Q: The target is an excisionase-family DNA binding domain-containing protein from Parafrankia, possibly just one domain of it: MPALASSAVASTSGGHTEPLLTLDEVCSELRITRSTFYDWRLKGLAPKCITLPSRKVRVERSELEAWKAALRDAE

The starting design is an antibody Fv: VH: QVQLQQSGPELVRPGVSVKISCKGSGYTFTYHTMHWVKQSHAESLEWIGVIAAGRDFINYNQKFKDKATMTVDISSSTAYLELARLTSEDSAIYYCARFLLNIFAFDYWGQGTLVTVSS VL: DIVMTQTPKFLLVSAGDKVTITCKASQSISDKLTWYQQKPGQSPKLLIYYASNRHTGVPDRFTGSGYGTDFTFTISTVQAEDLAVYFCQQDRSLPFTFGGGTKVEIK

The two are predicted to dock like this:
């Protein structure tokens, strides 16, 4: 179910539920600190986040992969 | 190739509003943030704000909060800046600029839109 | 807001001279400092990002250095086509802010 691999990531990620990534998982995968992630978020530069009712932050796998694709296209 | 094409010059009377457009091409519009910058003089650049269509994010410089409204139309890859209740102090060149994620810099700028507020 | 103080405001130099421009931030911005060139009648053009990294296609006579609050931009041997206004800009925090610019003229 690699919805992120499609060229229409923002419009085609429906139909399969994937686990939401925790902030620690995202930071570990990107090899950055939580402080760096929050700094990016304050400037609109981080992957799109979901804030749960518990106020914990999550990131959909499809959003993280779209964000990585943006880095590759910028090169 | 990346290009930011802005709408043409505006000559307007005080008290009205103007809406400037900036069409991005040659890149995926939603991947990067779009910013607006005011140049009042050759040596005076002021950041107006940022809009990130793909990240549901918008932030204004407090100086422009009651003056400027930024919007985007993703389907046409176009960003807009609306300036309200114009005065002569709003006369300037207005630029859109793309802020590139992996270098954290404005790598492409529009050609600028001259707004002249005549009294 | 982080205030960027740029000096000098104006330089009149001969071709081949070394140009040095400084920016001082009112608080630490680490390496989050960018230099732009704006030739007459043109939009700003990116020269240096992360204080010292030249953007693609920028000649090696343009260099930048610094960290924290004090930053330097240098043109080692200025050319006639370098006539422009130069700006520094910080991206440490919103609102992004620019230095007041340095006009470089070639006699």
């Amino acid at each position: 179910m690699p919805a992120l691999a499609s060229s229409a990531v923002a419009s085609t990620s429906g139909g399969h539920t994937e686990p939401l990534l925790t902030l620690d998982e995202v930071c570990s995968e990107l090899r950055i600190t939580r402080s760096t992630f929050y700094d990016w978020r304050l400037k609109g530069l981080a992957p799109k986040c979901i804030t749960l009712p518990s106020r914990k932050v999550r990131v959909e796998r499809s959003e993280l992969e779209a964000w990585k694709a943006a880095l590759r296209d910028a090169e | 190739q990346v290009q930011l094409q802005q709408s043409g010059p505006e000559l307007v009377r005080p008290g009205v509003s103007v809406k400037i457009s900036c069409k991005g091409s040659g890149y995926t519009f939603t991947y990067h943030t779009m910013h607006w910058v005011k140049q009042s003089h050759a040596e005076s650049l002021e950041w107006i704000g940022v809009i990130a269509a793909g990240r549901d994010f918008i932030n204004y410089n407090q100086k422009f909060k009651d003056k400027a409204t930024m919007t985007v139309d993703i389907s046409s890859s176009t960003a807009y800046l609306e300036l309200a209740r114009l005065t002569s102090e709003d006369s300037a060149i207005y630029y859109c600029a793309r802020f590139l994620l992996n270098i954290f810099a404005f790598d492409y700028w529009g050609q600028g839109t001259l707004v002249t507020v005549s009294s | 807001d982080i205030v960027m103080t740029q000096t000098p405001k104006f330089l009149l130099v001969s071709a081949g001279d070394k140009v040095t421009i400084t920016c001082k931030a009112s608080q630490s911005i680490s390496d989050k400092l960018t230099w732009y060139q704006q030739k007459p009648g043109q939009s700003p053009k990116l020269l240096i990002y992360y204080a010292s990294n030249r953007h693609t296609g920028v000649p090696d006579r343009f260099t930048g250095s610094g960290y924290g609050t004090d930053f330097t931009f240098t043109i080692s041997t200025v050319q006639a086509e370098d006539l422009a206004v130069y700006f520094c800009q910080q991206d440490r925090s919103l609102p992004f802010t620019f230095g007041g610019g340095t006009k470089v003229e070639i006699k």

How does it sit on the target?

A: Binder residues take H: for the heavy chain or L: for the light, target residues take no prefix, and numbering is sequential along each chain. All structures and effects on binding here are computed, not measured.

In CDR-H3, H:F99, H:L101 and H:F104 gather around L45, with H:L101 also reaching W67 and L71. H:Y31 and H:L100 lie against the target's C-terminal helix, and H:F57 covers K43 and G44. CDR-L3 also meets K43, and its H:F104-independent contacts include a salt bridge from L:R92 to D39.

Q: H:N102 in CDR-H3 only grazes L71 and A74. What does H:N102L do?

A: It comes out behind in the prediction, so the starting design remains the working design. The leucine rests against E75, whose charged side chain probably suits a polar amide better than a hydrocarbon.

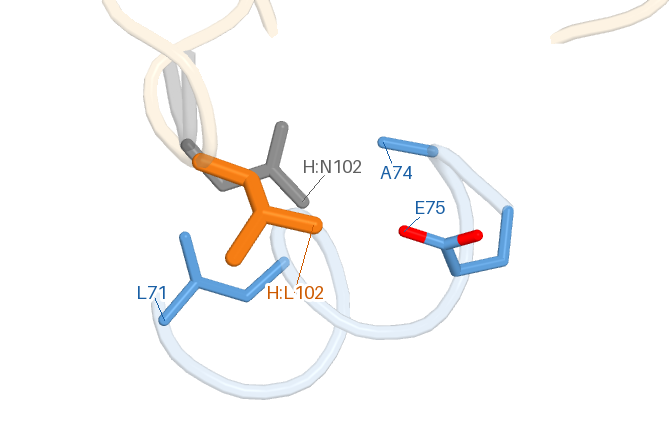
H:N102L beside L71, A74 and E75, with the old side chain gray, the new one orange and target residues blue. Dashes in these pictures mark polar contacts in a single prediction; only those that persist from model to model count as bonds in the text.

Q: In CDR-H1, H:T28 brushes D73, and H:H32 brushes A70 and A74. What about H:T28S with H:H32F?

A: Predicted affinity is higher, and this variant becomes the working design. H:S28 just reaches A70, while H:F32 packs against A70, L71 and A74. H:Y31 trades A69 for W67, H:T33 gains G44, H:L101 takes over W40 from H:F104, and H:L100 leaves A74. A nonpolar ring plausibly suits this nonpolar helix face, though neither mutation is tested alone.

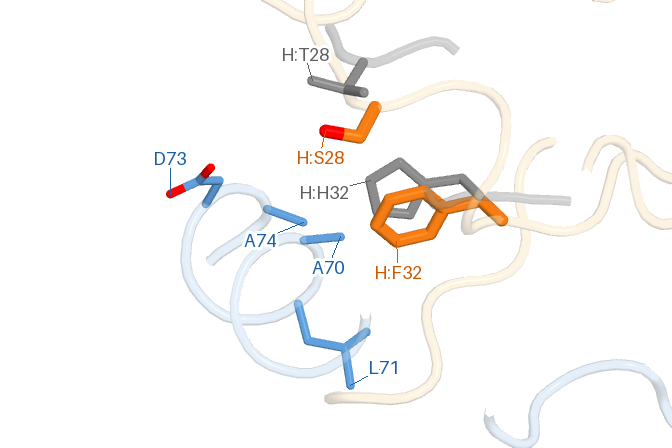
H:H32F and H:T28S with A70, L71, D73 and A74.

Q: H:R55 in CDR-H2 hydrogen-bonds to the backbone of G44. How does H:R55Y fare?

A: It brings a large predicted loss, and arginine stays. The tyrosine keeps the G44 bond, adds one to the A46 backbone and packs on K48, so the contacts don't explain the result. Arginine's charge or flexible reach may matter.

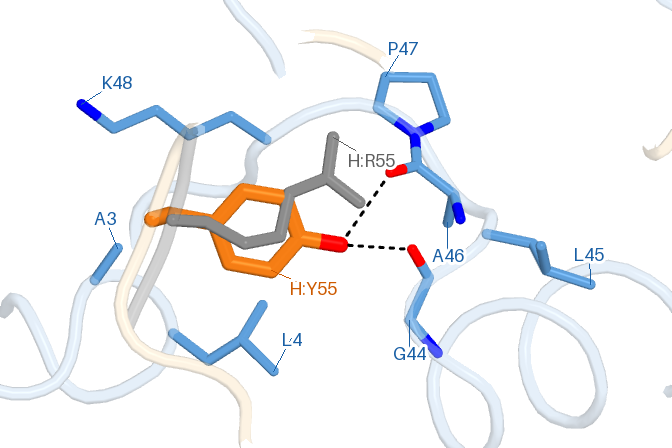
H:R55Y near the target stretch from G44 to K48.

Q: H:F32 lies on A70, L71 and A74, and H:L101 on W40, L45, W67 and L71. What happens with H:F32L plus H:L101P?

A: Predicted affinity decreases, and neither is kept. H:L32 hardly reaches L71 and A74, and the proline holds only L45 and L71. H:S28 settles on A70, but H:N102 loses its hold on L71. Both replacements probably cover the hydrophobic surface less fully, and proline also constrains the loop, but their effects can't be separated.

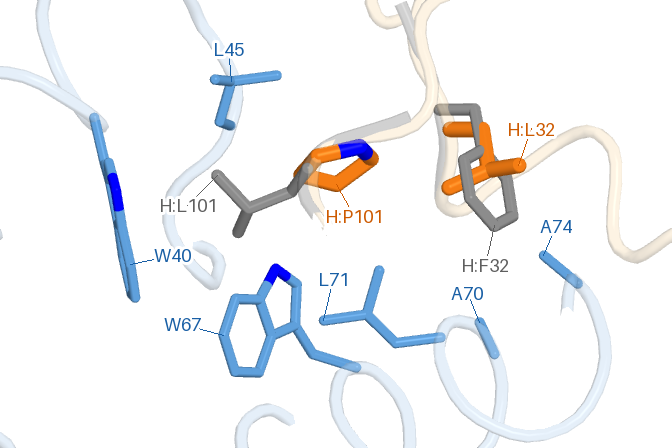
H:L101P and H:F32L with W40, L45, W67, A70, L71 and A74.

Q: H:F57 in CDR-H2 spans L42, K43 and G44. And H:F57M?

A: The variant falls behind the working design in the prediction. Methionine keeps K43 and G44 but misses L42, and H:N102 slips off L71. New contacts elsewhere, including hydrogen bonds from H:N59 to L42 and L:D91 to K43, don't make up for it. A flat ring likely covers this helix end better than a flexible chain.

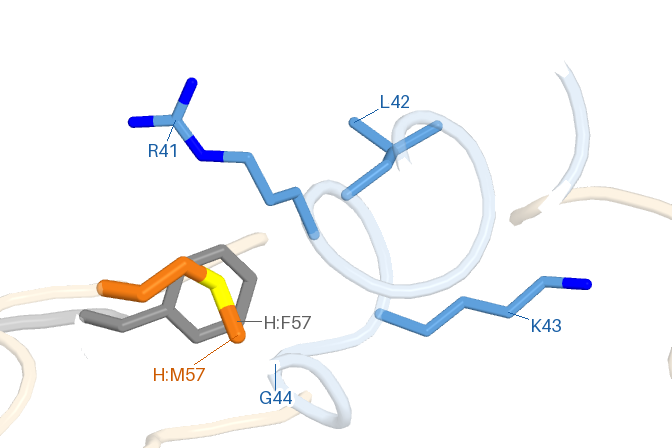
H:F57M with R41, L42, K43 and G44.

Q: What if H:R55, with its bond to the G44 backbone, is changed by H:R55L?

A: Predicted affinity is far lower, and the mutation is dropped. The complex has no reliable pose from which to read contacts. Leucine has neither a charge nor a side-chain hydrogen-bond donor, which may leave it ill suited to exposed backbone.

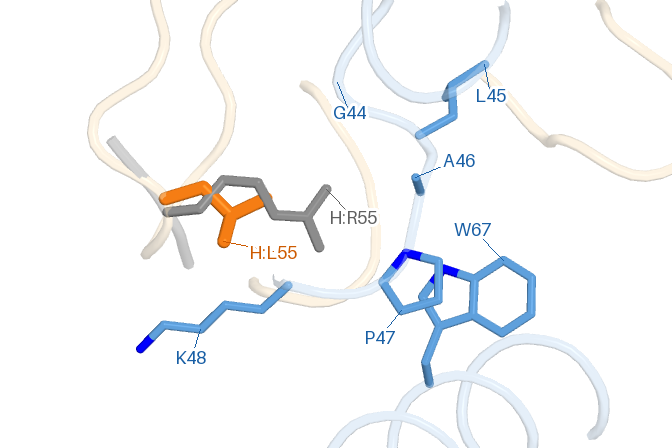
H:R55L laid onto the earlier design's pose, near G44 to K48 and W67.

Q: L:F96 in CDR-L3 packs on K43. What does L:F96M give?

A: A predicted loss, so phenylalanine stays. Methionine makes no lasting target contact, and H:F104 also loses K43, although the L:D91 backbone bonds to it. The ring may help hold aromatic side chains around the lysine.

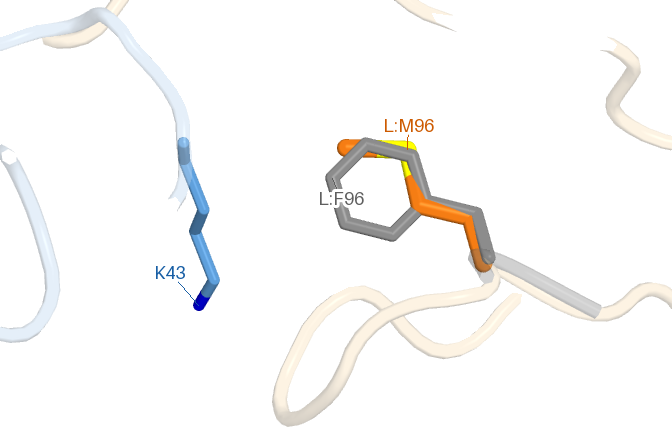
L:F96M with K43.

Q: How about H:R55F, in place of the arginine that bonds to G44?

A: It comes out far behind in the prediction, with no dependable pose, and is not kept. Like tyrosine and leucine, phenylalanine fails to stand in for arginine, so bulk alone seems insufficient.

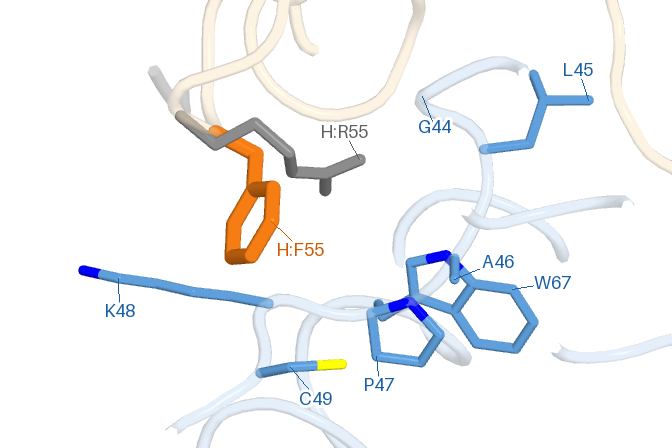
H:R55F laid onto the earlier design's pose, near G44 to C49 and W67.

Q: And H:R55I with L:F96S, replacing the side chains that meet G44 and K43, respectively?

A: Predicted affinity decreases sharply, and the working design stands. The binder's placement is uncertain. Both positions have already resisted other substitutions, so either mutation could be responsible, or both.

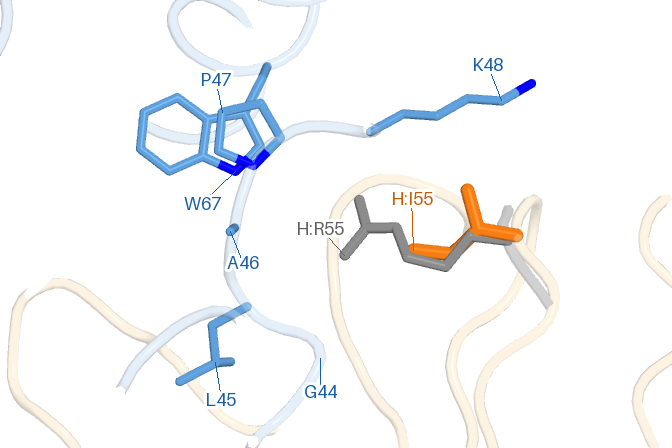
H:R55I laid onto the earlier design's pose, near G44 to K48 and W67.

Q: What does H:F57E do, where the ring covers L42, K43 and G44?

A: The predicted loss is large, and phenylalanine stays. Glutamate turns to R41 and forms a salt bridge. H:N59, L:D91 and L:L94 gain contacts around L42 and K43, while H:N102 loses L71 and H:F104 loses K43. An exposed ion pair is probably a poor trade for the surface the ring buries.

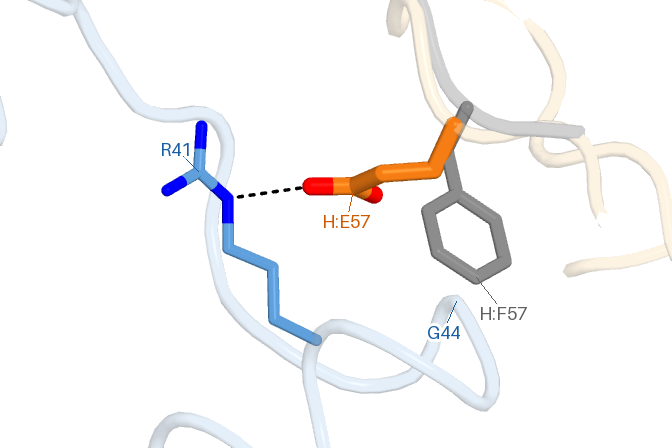
H:F57E with R41 and G44, the old binder laid onto the new pose.

Q: H:F32 sits on A70, L71 and A74, and its neighbor H:T33 on G44. What about H:F32Y with H:T33V?

A: Predicted affinity is much lower, no trustworthy pose emerges, and both are discarded. One mutation adds a hydroxyl against a nonpolar patch, and the other removes one near the target's loop. Either might hurt, but this pair can't show which.

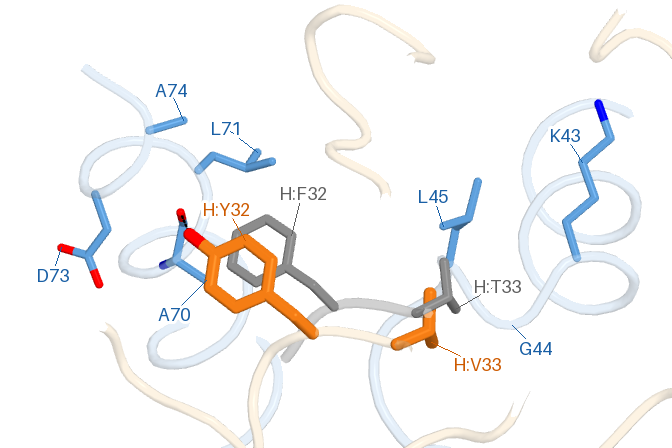
H:F32Y and H:T33V with K43 to L45, A70, L71, D73 and A74.

Q: H:L101 touches W40, L45, W67 and L71. How does H:L101D do?

A: It trails far behind in the prediction, without a settled pose, so leucine remains. A short, charged side chain among these hydrophobic residues would probably give up both its water and the leucine's packing.

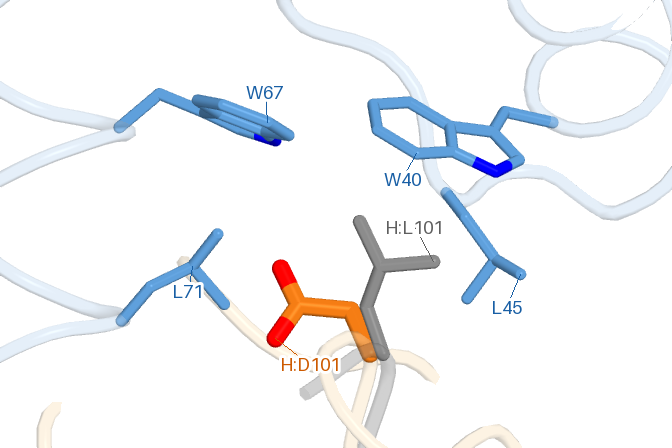
H:L101D laid onto the earlier design's pose, with W40, L45, W67 and L71.

Q: H:Y31 in CDR-H1 rests on A66, W67 and A70. What follows from H:Y31H?

A: Predicted affinity decreases, and tyrosine is retained. Histidine holds only A70, and H:F32 loses L71, though H:L100 regains A74. The smaller ring seems unable to span as much of the helix.

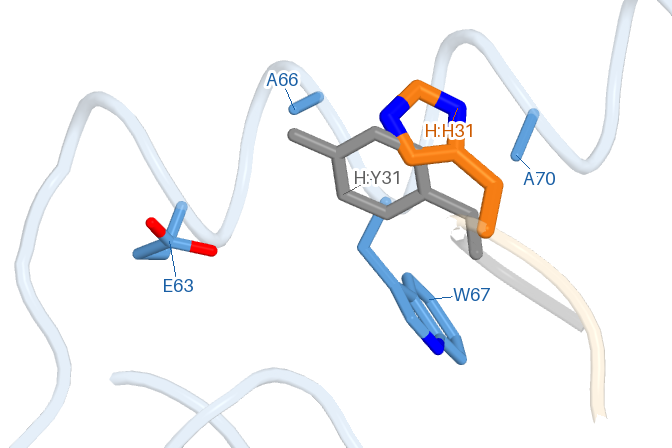
H:Y31H with E63, A66, W67 and A70.

Q: H:F99 in CDR-H3 packs only on L45. What about H:F99L?

A: That is a heavy predicted loss, with no clear pose, and it is not carried forward. Being hydrophobic is apparently not enough here. The ring may also brace CDR-H3, which its target contact alone wouldn't reveal.

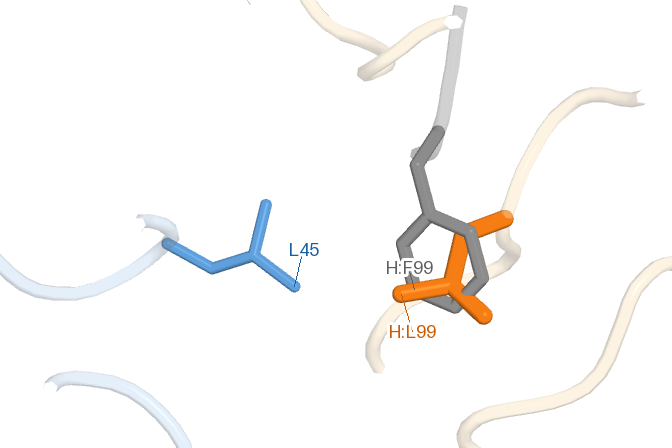
H:F99L with L45.

Q: In the working design, L:D91 in CDR-L3 makes only glancing contact with K43. What does L:D91E do?

A: It comes out ahead in the prediction and joins the working design. Glutamate keeps the charge and adds some length, yet its contact with K43 is just as faint. The contacts don't account for this result.

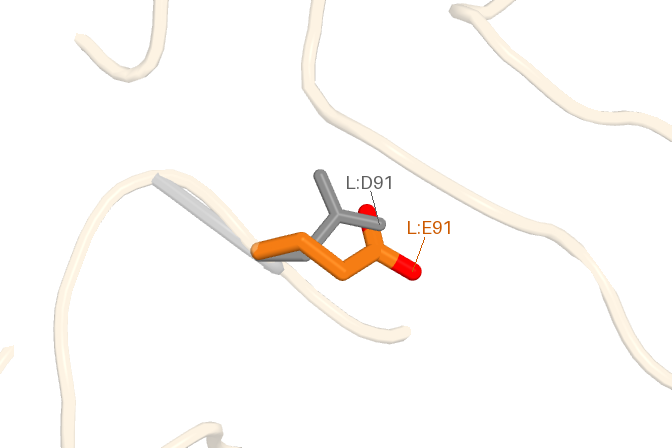
L:D91E, with no target residue close enough to be drawn.

Q: H:S28 lies at the very edge of A70. And H:S28R?

A: Predicted affinity is lower, so serine stays. Arginine does pack on A70, but it forms no salt bridge. Confining a long, charged side chain against an alanine may cost more than the contact returns.

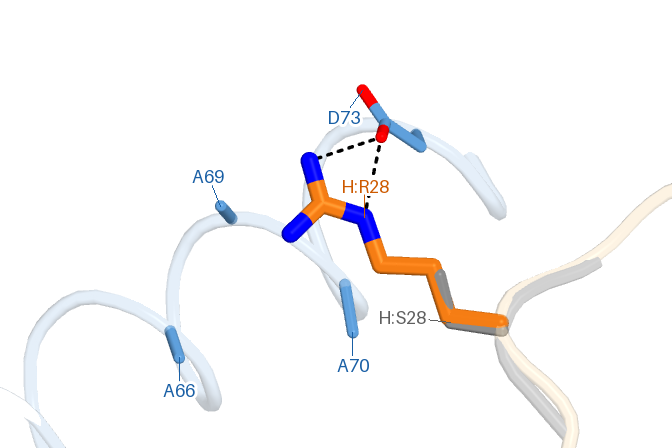
H:S28R with A66, A69, A70 and D73.

Q: L:L94 in CDR-L3 packs on K43. How does L:L94Y fare?

A: Predicted affinity increases, and the variant becomes the working design. Tyrosine still packs on K43 and adds a hydrogen bond to its backbone. H:T33 gains L45, while L:F96 loses K43. The likely advantage is a side chain that offers both a ring for the lysine's hydrocarbon stem and a hydroxyl for its backbone.

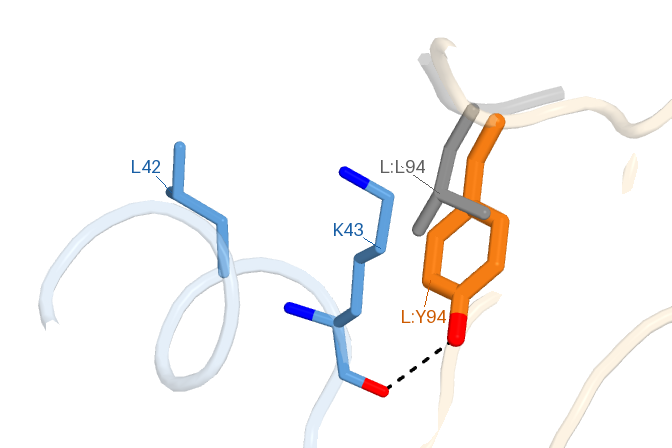
L:L94Y with L42 and K43.

Q: Which design is best overall?

A: The one carrying H:T28S, H:H32F, L:D91E and L:L94Y. It comes out far ahead of the start in the prediction, although its modelled interface is only moderately certain. Its sequence is: VH: QVQLQQSGPELVRPGVSVKISCKGSGYSFTYFTMHWVKQSHAESLEWIGVIAAGRDFINYNQKFKDKATMTVDISSSTAYLELARLTSEDSAIYYCARFLLNIFAFDYWGQGTLVTVSS VL: DIVMTQTPKFLLVSAGDKVTITCKASQSISDKLTWYQQKPGQSPKLLIYYASNRHTGVPDRFTGSGYGTDFTFTISTVQAEDLAVYFCQQERSYPFTFGGGTKVEIK

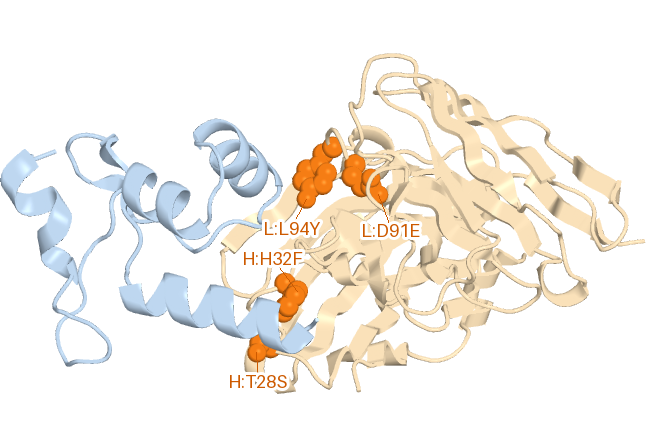
The whole final complex, with the target pale blue, the binder pale orange and side chains that differ from the start as orange spheres.

Q: What does this target want from a binder?

A: The predictions favor hydrophobic cover for the patch formed by W40, L45, W67 and L71, with leucine at H:101 and phenylalanine at H:99, joined on L45 by H:F104. Along the helix from A66 to A74, they favor tyrosine at H:31 and, on evidence from paired mutations only, phenylalanine at H:32.

Around L42, K43 and G44, they favor aromatic rings at H:57, L:94 and L:96, with the L:94 tyrosine also bonding to the target backbone. Arginine at H:55 beats every replacement tried, and glutamate is preferred to aspartate at L:91, though the final contacts explain neither. At the rim, they favor a small serine over arginine at H:28, and asparagine over leucine at H:102, where it ends up hydrogen-bonded to E75.

They disfavor putting a charge in the hydrophobic patch, shrinking the interface rings, and trading a well-packed ring for a salt bridge. An added contact alone does not ensure a predicted gain.